The binder covered a mostly helical surface of a STAS/SEC14 domain-containing protein from Flavobacteriaceae, where exposed hydrophobic side chains lay beside an aspartate, several polar residues and neighbouring loops. Every structure and binding outcome described here was predicted by computation rather than measured.

Target sequence: MPYTLDHRVLPKYLEVHIKGNIVPGKELKEAMERWSEVAQLCKVKERNLILVFMDLEGRHSTSSKFNLVDTASTYGWQPDYKLSIVVKNEEQYQHLSFTETVMNNLGYEMKLFLSKREAKKWLFD

Starting nanobody (VHH): EVQLLESGGGEVQPGGSLRLSCAASGFTSDPLSLSWYRQAPGKQREWVSVIFGDDKTFYAESVKGRFTISRDNAKNTLYLQMSSLRAEDTAVYYCAKRRRARRGGRRLLPIYWGQGTLVTVKP

A model of the two together, with the target as the first chain:
């Protein structure tokens, strides 16, 4: 199984846990599926603050990362969603830093953290 | 209204260079992003490069090191300098502009497309 996605709906936010592997050749398709599922949860559960714990092994191409963000509206991602992501280590942080940059420059709110405490502090600020 | 007009396409030999321009009109300044895409015959449109409002630039893997995106804010013009051109670079090239907008209090992120300019790299 390439990845698992589990969630909890809390009074102020949606908590999501993603763990697994990025499958070569399916990076964009599976990423679109993951974030579409989160966007649907946000819509149905009426939450726009999202805390994600992400532990994915592997890498996306730059084109895949850009296309994911550039087409975000097509899978239901809204500009008022605020996405706080906790990654496992510095390597994963650096791998996702391009996505953070693209998200923010395209007008979406996203920030990466190594610490749950800092991630929650930013999310509720 | 936003109008984007590409120019600078044409035929070129492998290894050659071209510079594409995209003139923007009808908008106030401060786009969130300006980008180039291309569409080869029979293929889906693909992203080539982007420049953001903070002047950060990024490139698709297939063009990195060969293409350079830039802009001239005084002229409201986006450029793509293409060098070391290959047959697989043959495509219609489109510029695109993304901006922030609001309607009824809701934030919108519309994207506007140019008409395209053809680049042909001879075999």
């Amino acid at each position: 199984m390439p990845y698992t996605l589990d969630h909890r709906v809390l009074p102020k936010y949606l908590e999501v846990h993603i763990k697994g592997n990025i499958v070569p050749g399916k990076e964009l398709k599976e990423a679109m599926e993951r974030w579409s599922e989160v966007a649907q949860l946000c819509k149905v559960k009426e939450r726009n603050l999202i805390l994600v714990f992400m532990d994915l092994e592997g890498r996306h191409s730059t084109s895949s990362k850009f296309n994911l963000v550039d087409t975000a509206s097509t899978y239901g991602w809204q500009p008022d969603y605020k996405l706080s992501i906790v990654v496992k280590n510095e390597e994963q942080y650096q791998h996702l830093s391009f996505t953070e940059t693209v998200m923010n420059n395209l007008g979406y709110e996203m920030k990466l953290f190594l610490s749950k405490r800092e991630a929650k502090k930013w999310l509720f600020d | 209204e936003v109008q984007l007009l590409e120019s600078g396409g044409g035929e070129v030999q492998p290894g050659g260079s071209l510079r594409l321009s995209c003139a923007a009109s009808g908008f106030t300044s401060d786009p969130l992003s300006l980008s180039w895409y291309r569409q080869a015959p029979g293929k889906q449109r693909e992203w080539v490069s982007v420049i953001f409002g903070d002047d950060k630039t990024f490139y698709a893997e297939s063009v990195k090191g060969r293409f350079t995106i830039s802009r001239d804010n005084a002229k409201n013009t986006l450029y793509l300098q293409m060098s070391s051109l290959r047959a697989e670079d043959t495509a219609v090239y489109y510029c695109a502009k993304r901006r922030r907008a609001r309607r009824g209090g809701r934030r919108l992120l519309p994207i506007y497309w140019g008409q395209g300019t053809l680049v042909t790299v001879k075999p």

Numbering ran sequentially along each chain, without an antibody scheme. At the start, the binder's framework residues Trp47 and Glu61 met the target around Thr62 and Ser63, its CDR2 covered the hydrophobic patch, and its CDR3 reached target Asp70 and Pro79. Each mutant was built on the incumbent, the best design so far, and compared with it.

The first mutant, L109F, changed a CDR3 leucine that rested on target Pro79 and Tyr108. With L109F in the binder, predicted binding was on par with the incumbent, which stayed. The phenylalanine kept both contacts and added target Gly107, so the site seemed to accept a ring without rewarding it.

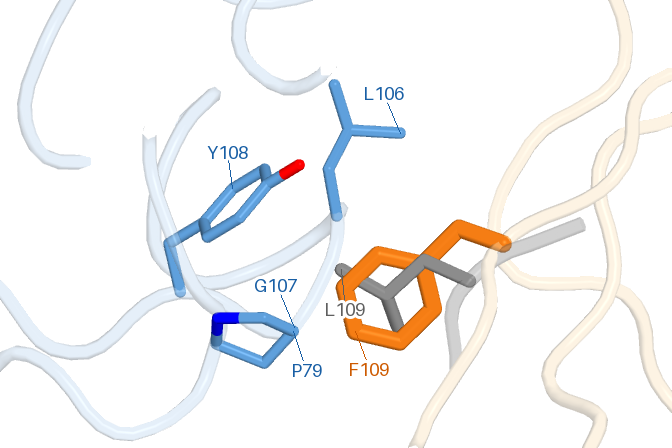
L109F is shown by target Pro79, Gly107 and Tyr108, with the old side chain gray, the new one orange and target residues blue. Each close-up shows one of several predicted models, with close polar atoms joined by dashes; the description keeps to bonds found in a majority of the models.

K56W+L109F paired that substitution with one at a CDR2 lysine that grazed target Thr101 and Asn105. Against the target, this entry was a predicted regression. Trp56 settled on Thr101, but binder Phe58 lost that contact and Phe109 had no stable partner. The bulky indole may have disturbed the neighbouring packing.

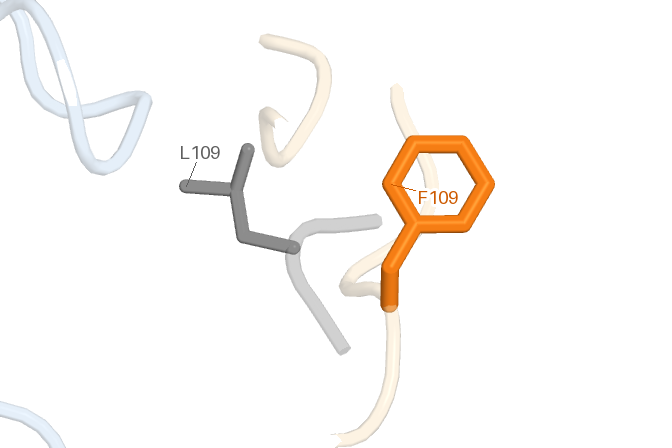
L109F is shown with the old binder laid onto the new pose and no target residue close enough to draw.

L32H+F52N replaced a CDR1 leucine lying on target Leu106 and a CDR2 phenylalanine spanning target Val102, Asn105 and Leu106. The prediction made it a loser by a wide margin. No reliable pose emerged. Polar side chains probably covered this hydrophobic patch poorly, though neither substitution was tested alone.

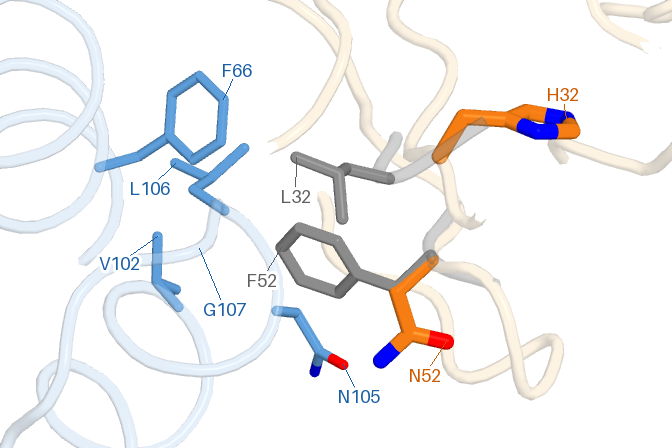
L32H+F52N is overlaid on the earlier pose near target Val102, Asn105 and Leu106.

F52D+F58S removed the same ring and a second CDR2 ring, which lay against target Phe98 and Thr101. Once both were in the sequence, expected affinity was far lower. The binder could not be placed with confidence, plausibly because two aromatic contacts were gone and a charge faced nonpolar surface.

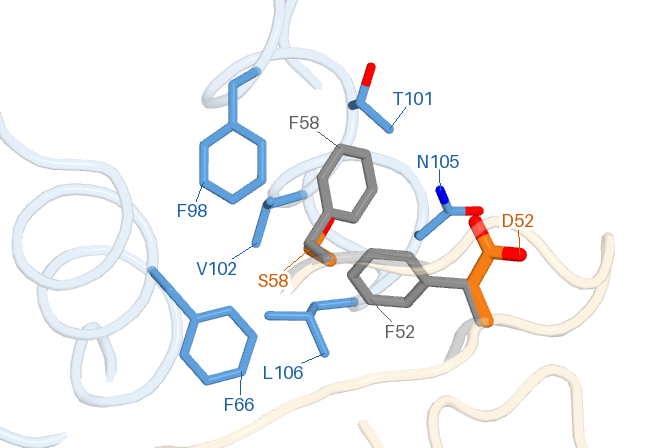
F52D+F58S is overlaid on the earlier pose near target Phe98, Thr101, Val102 and Leu106.

F58L+R98N altered the ring on target Phe98 and Thr101, along with a CDR3 arginine that held target Asp70 through a salt bridge and a backbone hydrogen bond. This was predicted to be a much poorer binder. Its pose was uncertain, but the short, neutral asparagine could not have supplied the salt bridge.

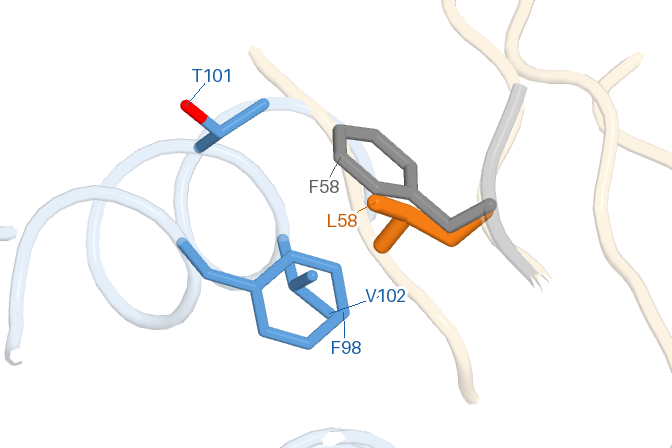
F58L is overlaid on the earlier pose beside target Phe98, Thr101 and Val102.

V50L enlarged a CDR2 valine seated on target Phe66. The entry was a computed regression from the incumbent. Leu50 still met Phe66, but the pose shifted: despite some new contacts, binder Leu32 and Phe52 left target Leu106, and Phe58 left target Thr101. The space over Phe66 was probably too tight for leucine.

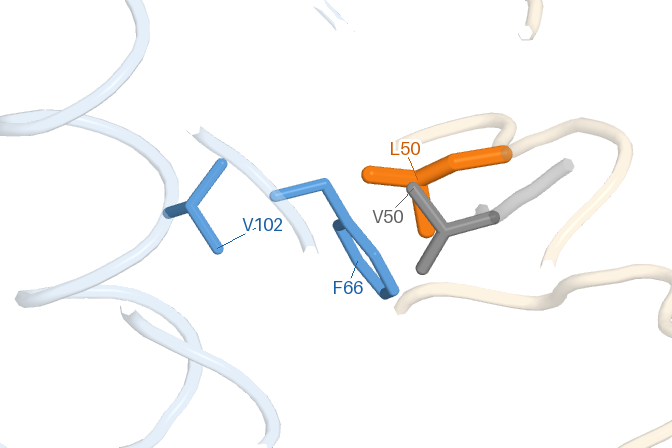
V50L is shown with target Phe66 and Val102.

F52S+R107I changed the ring over target Val102, Asn105 and Leu106, and a CDR3 arginine resting on target Pro79. The modelling called it a heavy loser for binding. No dependable pose was found, and as in the earlier Phe52 mutants, loss of the large hydrophobic side chain was a likely cause.

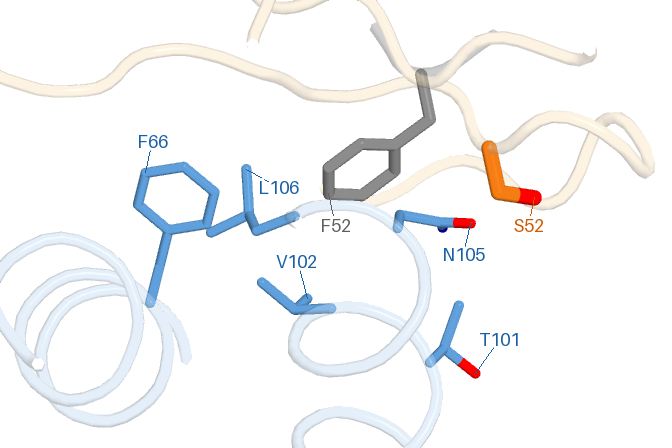
F52S is shown with target Phe66, Val102, Asn105 and Leu106.

I111K replaced a CDR3 isoleucine that only brushed target Asp70. With the lysine in place, predicted affinity was higher, and this mutant became the incumbent. Lys111 formed a salt bridge with Asp70, while binder Arg107 lost its packing on target Pro79. A second positive charge beside the carboxylate apparently outweighed that loss.

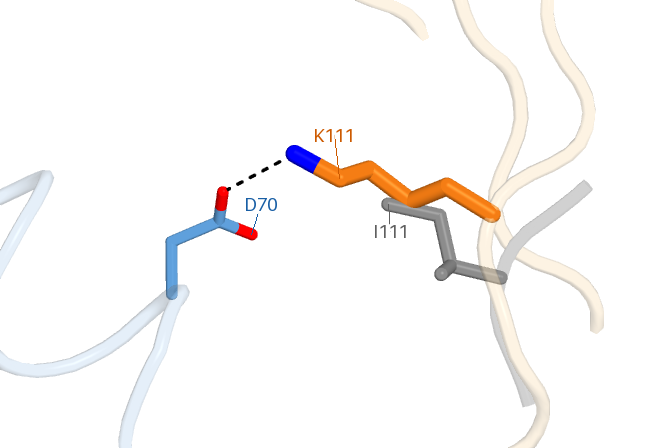
I111K is shown with target Asp70.

D54N+R99V changed a CDR2 aspartate in faint contact with target Asn105 and a CDR3 arginine with no consistent partner. The pair gave a better predicted binder and was carried forward. Asn54 hydrogen-bonded to Asn105, while Val99 stayed off the target. Binder Arg107 and Leu109 gained packing around target Pro79, while Leu32 and Leu108 lost theirs on target Leu106 and Tyr108, respectively. The new hydrogen bond may have helped, but neither substitution was isolated.

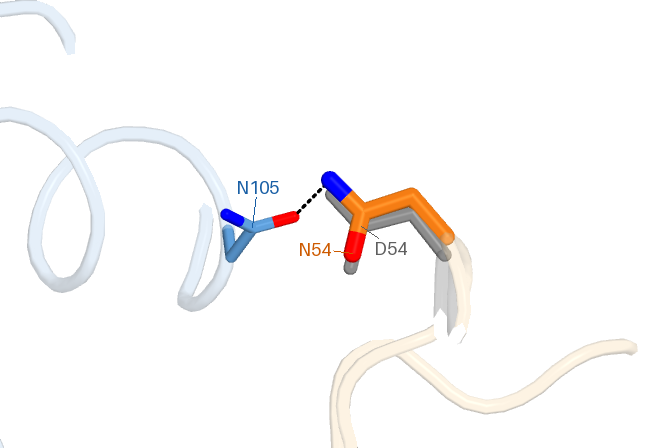
D54N is shown with target Asn105.

F52D+N54G replaced the ring on target Val102, Asn105 and Leu106, together with the amide bonded to Asn105. It went down as a large predicted regression. No trustworthy pose remained, which again suggested that aspartate suited the patch badly, although glycine also removed a hydrogen-bonding side chain.

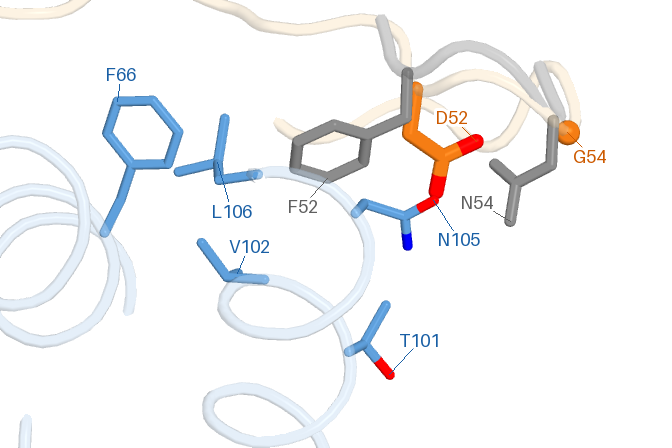
F52D+N54G is overlaid on the earlier pose near target Val102, Asn105 and Leu106.

S33A+R107K changed a CDR1 serine that skimmed target Leu106 and the arginine that now both lay on target Pro79 and hydrogen-bonded to its backbone. The prediction made this mutant a winner, and it became the incumbent. Ala33 still only skimmed Leu106, Lys107 kept just the packing, and binder Arg98 gained a contact with Leu106. That contact may have contributed, but the share of each substitution was unclear.

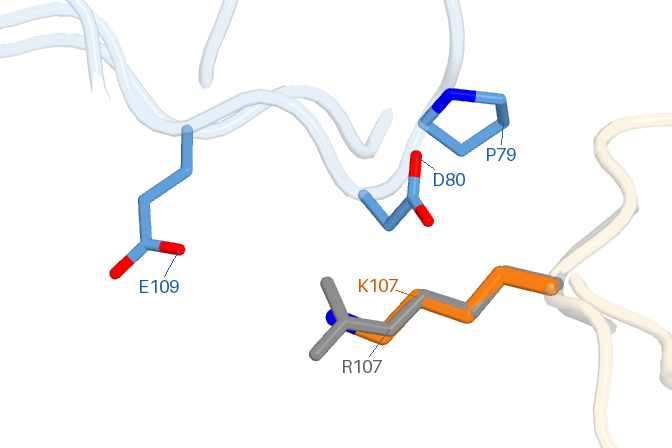
R107K is shown with target Pro79, Asp80 and Glu109.

R98V+R103I replaced two CDR3 arginines, the first engaging target Asp70 and Leu106, the second lacking any lasting contact. Once these were in the sequence, modelled affinity was lower. Val98 kept Leu106 but lost both bonds to Asp70, the likely cost, and Ile103 found no partner.

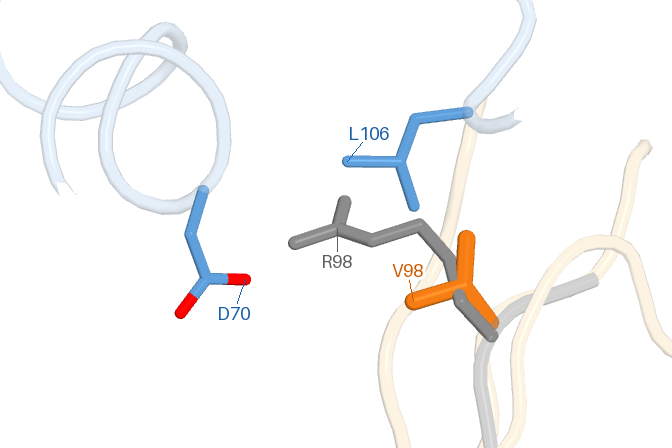
R98V is shown with target Asp70 and Leu106.

R98V alone removed the same arginine from target Asp70 and Leu106. The result was a far poorer predicted binder than the incumbent. The pose shifted and Val98 held no stable contact, which pointed directly to the importance of Arg98. The contacts did not explain why adding R103I had softened the loss.

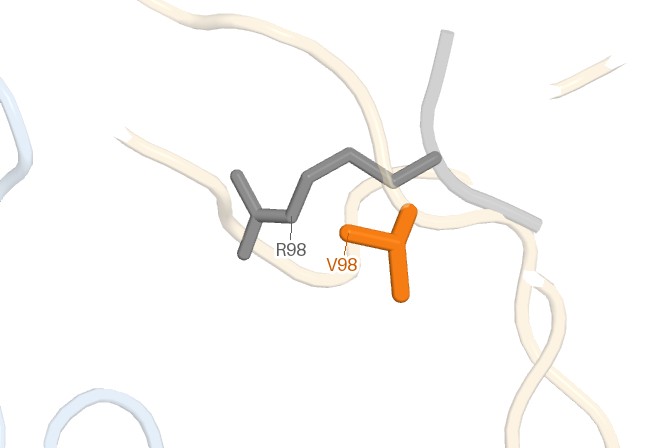
R98V is shown with the old binder laid onto the new pose and no target residue within drawing range.

L32Y changed the CDR1 leucine, by then only in glancing contact with target Asn105, Leu106 and Gly107. This entry was a large computed regression. Tyr32 merely grazed Asn105. Despite gains elsewhere, binder Arg98 came off Leu106, and Leu109 came off target Pro79 and Gly107. The larger ring may have displaced CDR3.

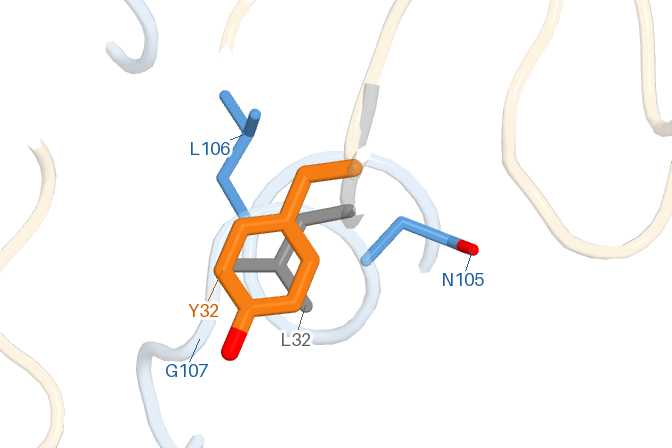
L32Y is shown with target Asn105, Leu106 and Gly107.

D55G+P110I changed a CDR2 aspartate and a CDR3 proline, neither in regular contact with the target. The modelling called it neutral for binding, and the incumbent stayed. The new residues made no lasting contacts either, which probably explained the tolerance.

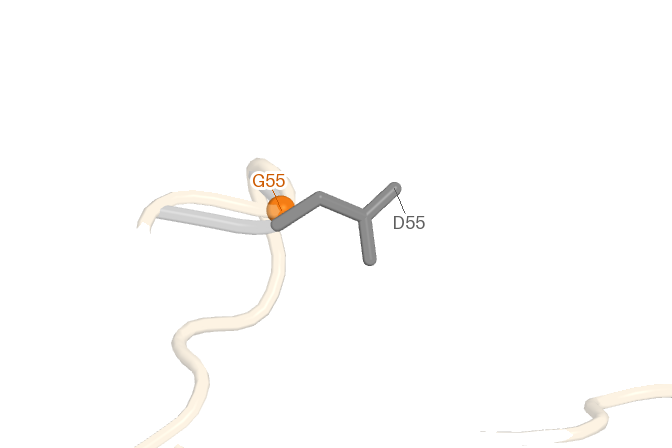
D55G is shown with no target residue near enough to draw.

A33S+R98T restored the serine at the edge of target Leu106 and replaced the arginine on target Asp70 and Leu106. With both in the sequence, expected affinity was far lower. Ser33 remained marginal and Thr98 held neither partner. Loss of the Asp70 bonds fitted the other Arg98 mutants, though the reversion may have added to it.

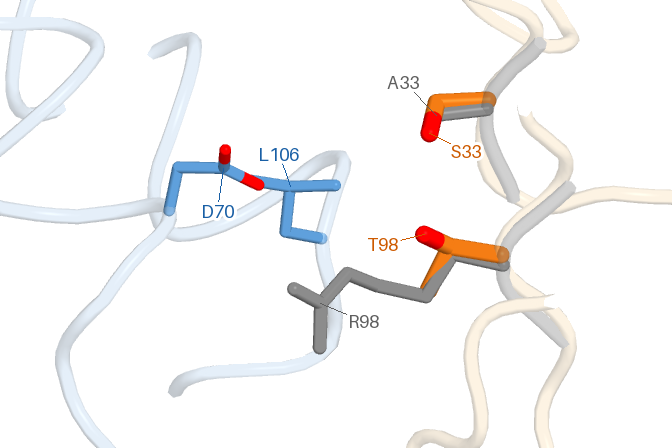
A33S+R98T is shown with target Asp70 and Leu106.

The best design overall carried S33A+D54N+R99V+R107K+I111K. It was predicted to bind far better than the start, with a confidently modelled interface.

Final sequence: EVQLLESGGGEVQPGGSLRLSCAASGFTSDPLALSWYRQAPGKQREWVSVIFGNDKTFYAESVKGRFTISRDNAKNTLYLQMSSLRAEDTAVYYCAKRVRARRGGRKLLPKYWGQGTLVTVKP

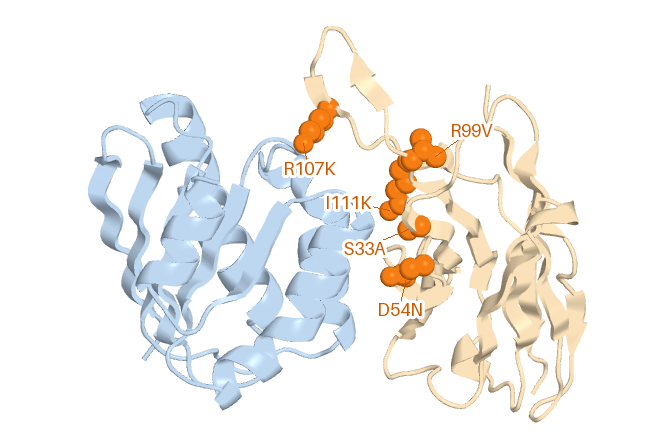
The final complex is shown with the target pale blue, the binder pale orange and the side chains that differ from the start as orange spheres.

The predictions favored a binder with a hydrophobic centre: Phe52 over target Val102, Asn105 and Leu106, Phe58 on target Phe98 and Thr101, and a compact Val50 on target Phe66. Beside it they favored long, positive side chains at target Asp70, with Arg98 and Lys111 each supported by a single substitution. An amide at binder position 54 for target Asn105, alanine at 33, valine at 99 and lysine at 107 belonged to improving pairs, while position 109 took leucine or phenylalanine against target Pro79 and Tyr108. The binder's framework supplied Tyr37 at target Asp70, and Trp47 and Glu61 around target Thr62 and Ser63, though these were never varied. The predictions disfavored extra bulk at binder positions 32 and 50, tryptophan at 56 alongside Phe109, and every mutant that replaced Arg98, Phe52 or Phe58, although the two rings were only ever changed in paired substitutions.